User: The target is a DUF982 domain-containing protein from the Brucella/Ochrobactrum group: MPFFNEASRIYIPAEVDFLRSCFTNAAVLLEESDHNYSGSELASCILMLYEHGLRERSRLTELAARLAHQRYTIRHDLRAMQTNSDIPEGTNNPVVG

The starting nanobody is: QVQLVESGGGLVQTGGSLRLSCAASGRNLSRYAFGWFRQAPGKEREFVSSIIWSIDQAFYANSVKGRFTISRDNAKNTVYLQMNSLKAEDTAVYYCAAQPILSDISNPAEDYDYWGQGTQVTVSS

Structure prediction before any mutation:
């Protein structure tokens, strides 16, 4: 979980363990349901929800997974629209995802 | 783009209730978090409550927890603030605001991009 390595400077060890477990559980939910996500987006969603006061593990995990997938989908829908309308066939540019 | 219009403000006695509405117009409301802010004379605009539309998750300032409830109605494209057990200190102009969910969602007013015109709430003793 490289996304929480710096959290030990801000949060106590029990909080870091909690945040890491939420990440692990949310990643499992997303992967088992075949929902795409970015690890950095998922970590950001977990931290944002935690900072807003969510402390119940299963609720935070579920909402973070849903929000992270939604952010991923919005970003990739925008990229897909750009590809369909503006990018010529045969582009060799790498896909950033 | 989202446009926001508040309604439902008025005069109410201490202990009373009032429901504010924020009619949102625009596409893809699920891409926004919505907030209520308030500003009393001589004070800075302060965060009251917010809701992330798509996941229906609400947040509250400590001063209003247990008394105020934010909600949204998909069919009417409206965000509500139910205010119960009103106190004199709740007297303020209340504003509805929106921010995109692609950004970090935060409480400070400067992170909200779209604002309504405000509606006055006055709580008399």
């Amino acid at each position: 979980m490289p996304f929480f390595n710096e959290a030990s400077r801000i949060y106590i060890p029990a909080e870091v363990d909690f945040l890491r477990s939420c990440f692990t559980n949310a990643a499992v939910l997303l992967e088992e349901s075949d929902h795409n996500y970015s690890g950095s987006e998922l970590a950001s969603c977990i931290l944002m929800l935690y900072e807003h006061g969510l402390r119940e593990r299963s609720r935070l995990t579920e909402l973070a997974a849903r929000l992270a997938h939604q952010r991923y989908t919005i970003r990739h829908d925008l990229r897909a629209m750009q590809t369909n309308s503006d990018i010529p066939e045969g582009t060799n540019n790498p896909v950033v995802g | 783009q989202v446009q926001l219009v508040e309604s439902g403000g008025g005069l109410v006695q201490t202990g009373g209730s009032l429901r504010l509405s924020c009619a949102a117009s625009g596409r893809n409301l699920s891409r926004y978090a919505f907030g209520w802010f308030r500003q009393a004379p001589g004070k800075e605009r302060e965060f009251v409550s917010s809701i992330i539309w798509s996941i229906d998750q609400a947040f509250y300032a400590n001063s209003v927890k247990g008394r105020f409830t934010i909600s949204r109605d998909n069919a009417k494209n409206t965000v509500y603030l139910q205010m119960n057990s009103l106190k004199a200190e709740d007297t303020a102009v209340y504003y509805c605001a929106a921010q995109p969910i692609l950004s970090d969602i935060s409480n400070p007013a400067e992170d909200y991009d779209y604002w309504g015109q405000g509606t006055q709430v006055t709580v008399s003793s």

How does it sit on the target?

Advisor: All structures and binding outcomes here are computed predictions, not measurements. Numbering is sequential along each chain, not by an antibody scheme.

The nanobody covers a mostly helical surface. In CDR1, Ser30 and Arg31 meet the target's Gln70 and Ile74. In CDR2, Ile55, Gln57 and Phe59 lie across target His52, Leu54, Arg59, Leu63 and Arg66. CDR3 reaches target Met48 and His52 as well as Arg71, Ile74 and Arg75. This design is the baseline until a variant beats it.

User: What does Leu102→Asp do in the binder's CDR3?

Advisor: Leu102 rests against target Arg71, Ile74 and Arg75. The variant is predicted to bind worse. Aspartate keeps the backbone hydrogen bond to Arg75 but loses the packing, and a new salt bridge from binder Asp104 to Arg71 apparently cannot compensate.

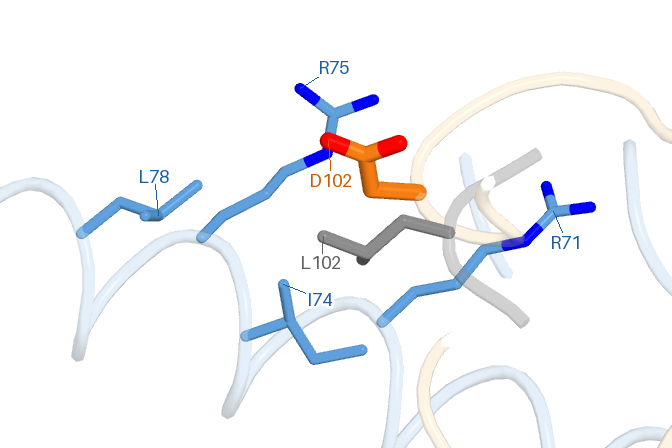
Leu102→Asp, with the old side chain gray, the new one orange, and target residues including Arg71, Ile74 and Arg75 blue. In every panel, a dashed line is a polar contact in that particular model; the text goes by what most predictions agree on, which may be fewer bonds.

User: And Ile101→Asn with Asp104→Ser?

Advisor: Ile101 packs against target Gln70 and Ile74, while Asp104 grazes target Arg71. The pair is predicted to be harmful. Asn101 trades packing for hydrogen bonds to Gln70 and Arg71, and Ser104 brushes target Met48. Lost nonpolar contact or lost charge could be responsible.

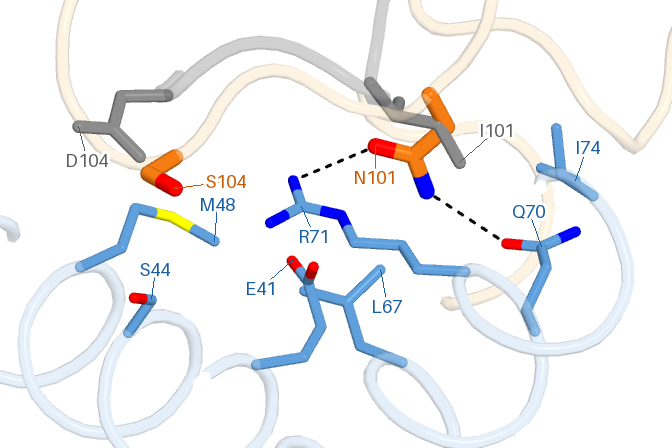
Ile101→Asn and Asp104→Ser with target Met48, Gln70, Arg71 and Ile74.

User: What about Ile105→Leu?

Advisor: This CDR3 isoleucine leans on target Met48. With leucine, the nanobody is predicted to bind better, making it the baseline. The Met48 contact stays, and binder Leu102 gains a backbone hydrogen bond to target Arg71, although Ile101 loses its packing. Leucine's different branching may let the loop settle more comfortably.

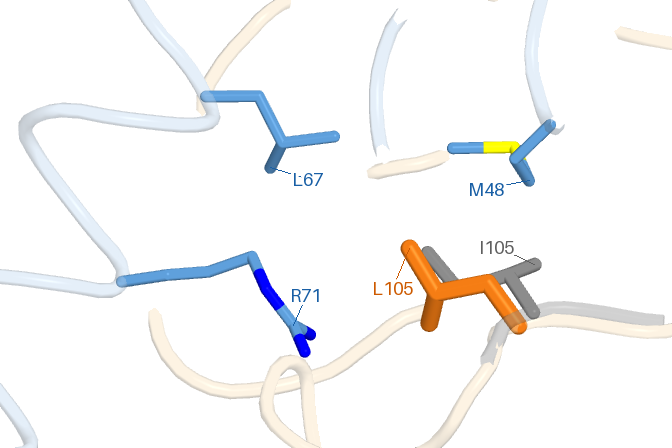
Ile105→Leu with target Met48, Leu67 and Arg71.

User: How does Asn107→Asp fare?

Advisor: Asn107, in CDR3, reaches target His52 in the starting design but has no stable partner in this baseline. The mutation is predicted to be helpful and is kept. Asp107 hydrogen-bonds to His52, perhaps because a carboxylate is a stronger acceptor than an amide.

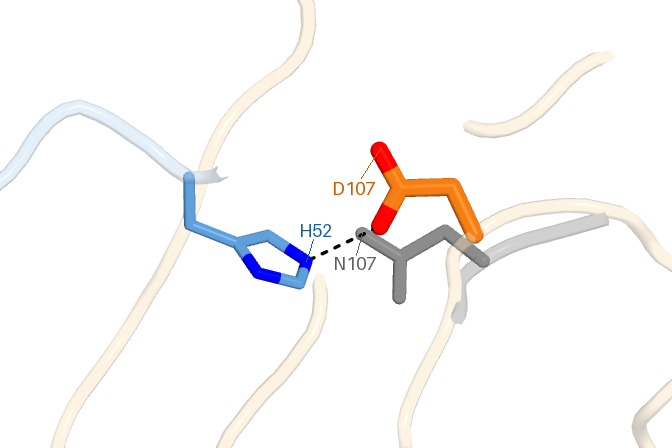
Asn107→Asp beside target His52.

User: And Ala58→Pro in CDR2?

Advisor: Ala58 makes no lasting contact with the target. This variant is predicted to bind worse. Proline makes none either, so contacts give no explanation, though its ring might distort the backbone between binder Gln57 and Phe59.

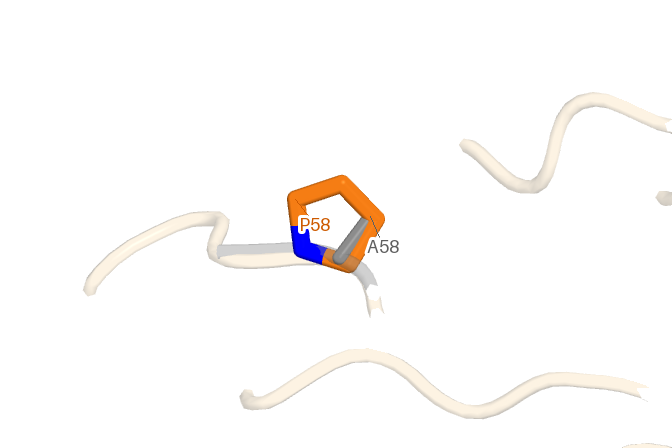
Ala58→Pro, with no target residue close enough to draw.

User: What happens with Arg31→Asp in CDR1?

Advisor: Arg31 lies against target Ile74. Predicted binding is about the same, so the baseline stays. The pose shifts, and Asp31 still touches Ile74 while adding a hydrogen bond to target Gln70 and a salt bridge to target Arg79. Extra contacts need not mean a net gain.

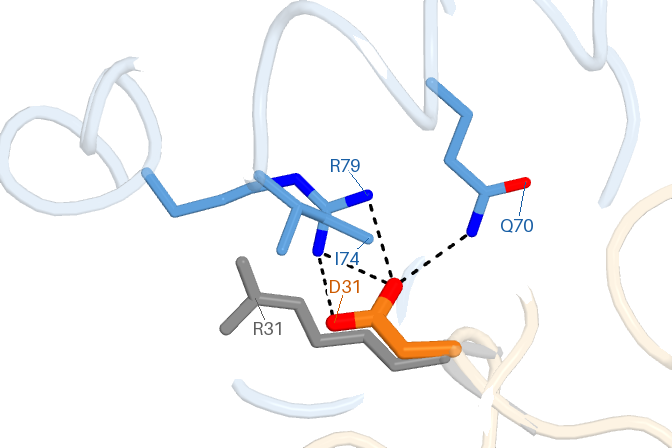
Arg31→Asp with target Gln70, Ile74 and Arg79, the old binder overlaid on the new pose.

User: What about Asp56→Tyr with Leu105→Ile?

Advisor: Asp56, in CDR2, only skims target Arg59, and Leu105 meets target Met48. Together the mutations are predicted to be harmful. Tyr56 finds no steady partner, while Ile105 keeps Met48, binder Ile101 regains its packing, and binder Arg31 pairs with target Asp77. Undoing the earlier leucine gain plausibly contributes, but tyrosine's share is unknown.

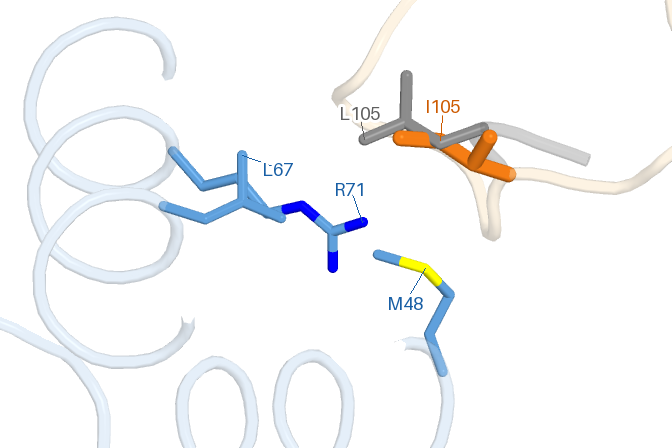
Leu105→Ile with target Met48, Leu67 and Arg71.

User: And Ala33→Val in CDR1?

Advisor: Ala33 has no regular contact with the target. The valine variant is predicted to bind worse. It has no such contact either, leaving the loss unexplained.

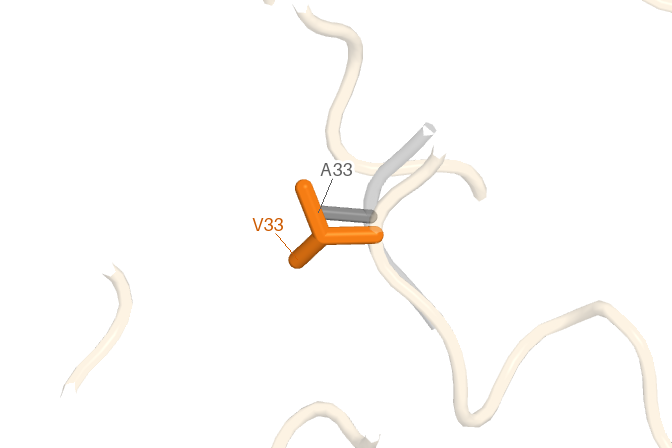
Ala33→Val, with no target residue within drawing range.

User: What does Asn28→Thr do?

Advisor: Asn28, also in CDR1, lacks a steady target partner. The swap is predicted to be harmless but brings no gain and is not kept. Threonine is similarly unengaged, which probably explains the tolerance.

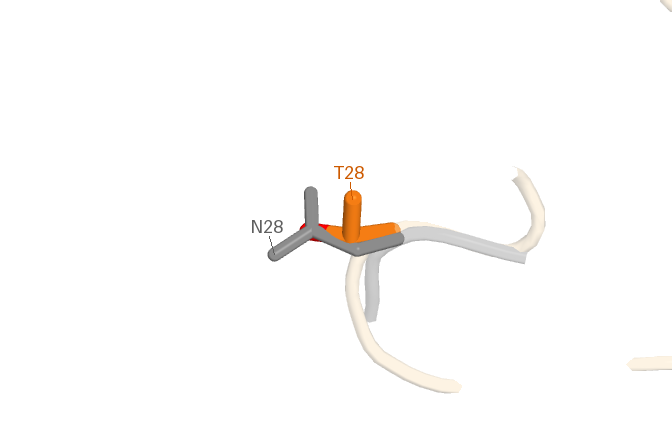
Asn28→Thr, with no target residue near enough to show.

User: How about Asp107→Leu?

Advisor: Asp107 hydrogen-bonds to target His52. Replacing it is predicted to be harmful. Leucine packs against the histidine instead, suggesting that a polar bond is worth more here than nonpolar contact.

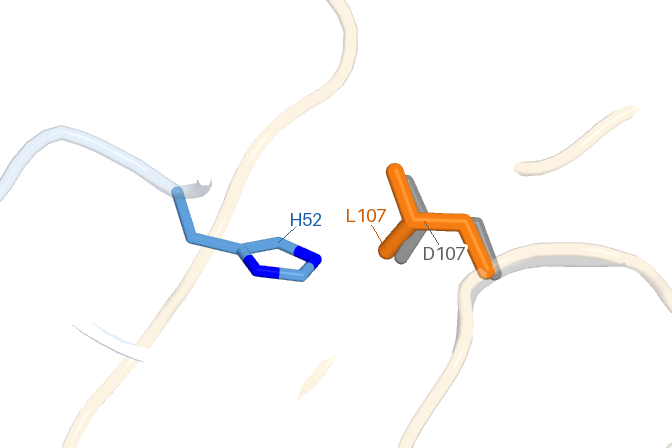
Asp107→Leu beside target His52, the old binder overlaid on the new pose.

User: And Leu105→Asp?

Advisor: Leu105 sits against target Met48. This variant is predicted to bind far worse. Asp105 loses that contact and the pose shifts, breaking hydrogen bonds to target Gln70 and His52 while picking up contacts at target Pro2 and Phe3. A short, charged side chain probably cannot anchor the loop on methionine.

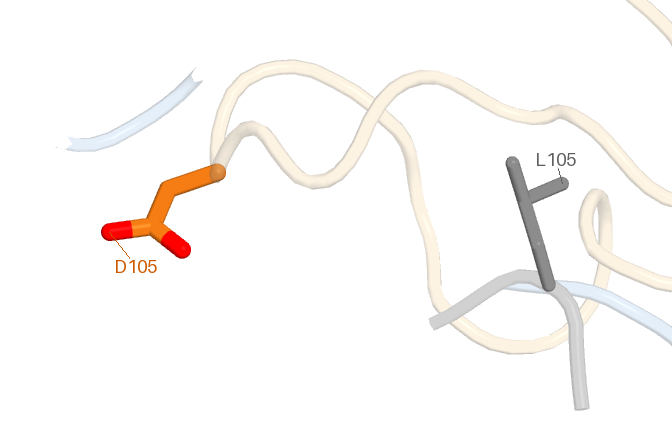
Leu105→Asp, the old binder overlaid on the new pose, with no target residue close enough to draw.

User: What about Gln57→Asp with Phe59→Leu in CDR2?

Advisor: Gln57 touches target Leu54 and Leu63 and hydrogen-bonds to Arg59, while Phe59 covers target Leu49, His52 and Leu54. The combination is predicted to be very harmful. No reliable pose emerges, so new contacts cannot be described. Shrinking both side chains and putting charge beside leucines may undermine this patch, but neither mutation can be blamed alone.

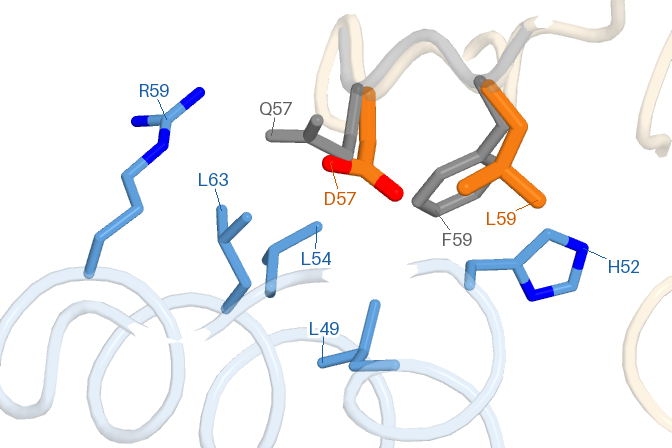
Gln57→Asp and Phe59→Leu placed on the earlier pose, with target Leu49, His52, Leu54, Arg59 and Leu63.

User: How does Leu102→Trp fare?

Advisor: Leu102 nestles against target Arg71, Ile74 and Arg75, with a backbone hydrogen bond to Arg71. With tryptophan, the nanobody is predicted to bind far worse. Trp102 contacts target Ile74, Arg75 and Leu78 but loses Arg71. Although binder Arg31 and Ile101 gain contacts, the ring may be too bulky to sit as leucine does.

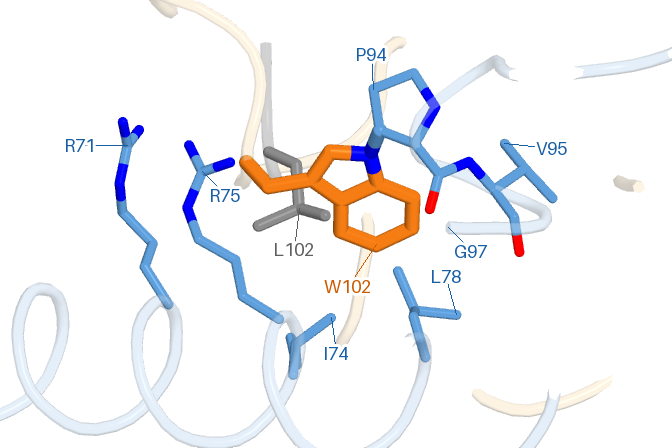
Leu102→Trp with target Arg71, Ile74, Arg75 and Leu78.

User: And Arg31→Asp with Pro108→Arg?

Advisor: Arg31 touches target Ile74, while Pro108, in CDR3, has no stable target contact. The pair is predicted to be helpful, and both join the baseline. Asp31 keeps Ile74 and hydrogen-bonds to target Gln70, whereas Arg108 remains unengaged. Binder Asp104 now packs against target Met48 and forms a salt bridge with Arg71, and target His52 gains packing from Leu105 while losing its bond to Asp107. Since Arg31→Asp alone is neutral, replacing the proline may let CDR3 resettle, by itself or together with Asp31.

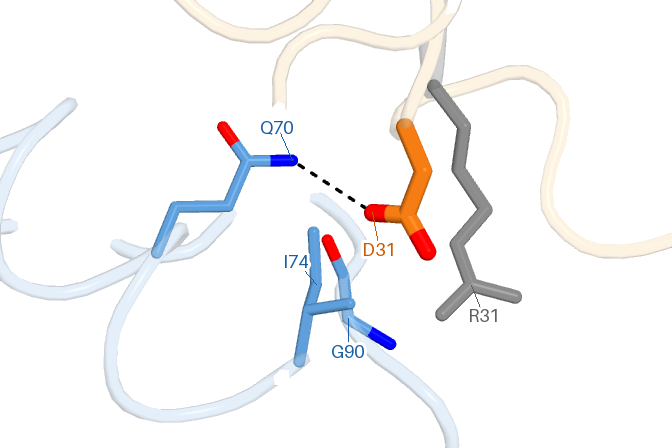
Arg31→Asp with target Gln70 and Ile74.

User: What does Asp31→Asn do?

Advisor: Asp31 hydrogen-bonds to target Gln70 and touches Ile74. Predicted binding is essentially unchanged, so aspartate stays. Asparagine makes the same contacts, suggesting the charge is dispensable.

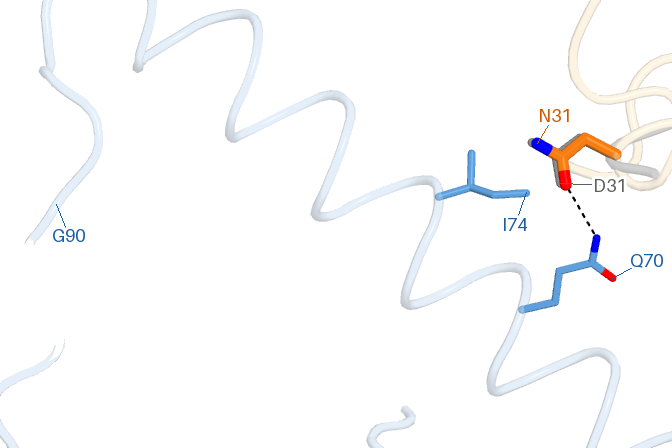
Asp31→Asn with target Gln70 and Ile74.

User: And Asn28→Ser?

Advisor: Asn28 still has no firm target contact. The mutation is predicted to be harmless, with no gain to carry forward. Serine has no firm contact either, consistent with a position that contributes little.

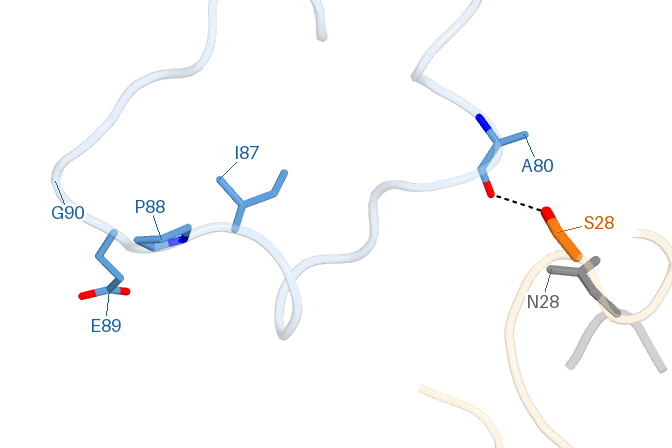
Asn28→Ser with target Ala80, Ile87, Pro88 and Glu89.

User: What about Asp56→Leu with Asp104→Tyr?

Advisor: Asp56 grazes target Arg59, while Asp104 touches target Met48 and pairs with Arg71. The variant is predicted to bind worse. Leu56 has no steady partner, and Tyr104 keeps Met48 but loses the salt bridge. Binder Ser103 also loses its backbone hydrogen bond to Arg71. Releasing that arginine is a plausible cause, though position 56 may contribute.

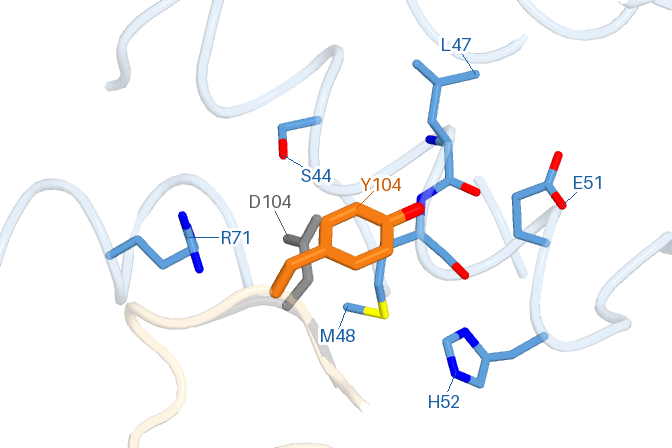
Asp104→Tyr with target Met48, His52 and Arg71.

User: Which design is best overall?

Advisor: The one carrying Arg31→Asp, Ile105→Leu, Asn107→Asp and Pro108→Arg is predicted to bind far better than the start, with a confidently modelled interface.

Its sequence is: QVQLVESGGGLVQTGGSLRLSCAASGRNLSDYAFGWFRQAPGKEREFVSSIIWSIDQAFYANSVKGRFTISRDNAKNTVYLQMNSLKAEDTAVYYCAAQPILSDLSDRAEDYDYWGQGTQVTVSS

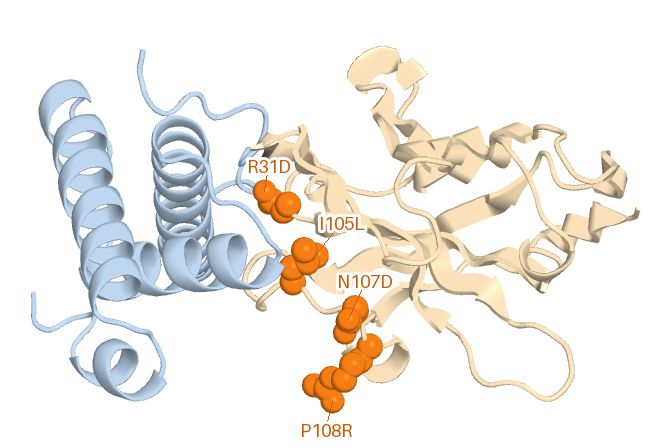
The whole final complex, with the target pale blue, the binder pale orange, and side chains that differ from the start as orange spheres.

User: What does this target want from a binder?

Advisor: The predictions favor a CDR3 with medium-sized nonpolar side chains: Ile101 and Leu102 along the target helix bearing Arg71 and Ile74, and Leu105 against target Met48 and His52. Target Arg71 also takes backbone hydrogen bonds and a salt bridge from binder Asp104. Aspartate is preferred at binder position 107, although its bond to His52 does not persist, and Arg108 is favored alongside Asp31.

In CDR2, they favor keeping Gln57 and Phe59 together over the patch around target Leu54. In CDR1, aspartate or asparagine at 31 can bond to target Gln70, and position 28 tolerates small polar residues.

They disfavor aspartate at binder positions 102 and 105, tryptophan at 102 and leucine at 107, as well as Pro58 and Val33, even though those two make no steady contact with the target.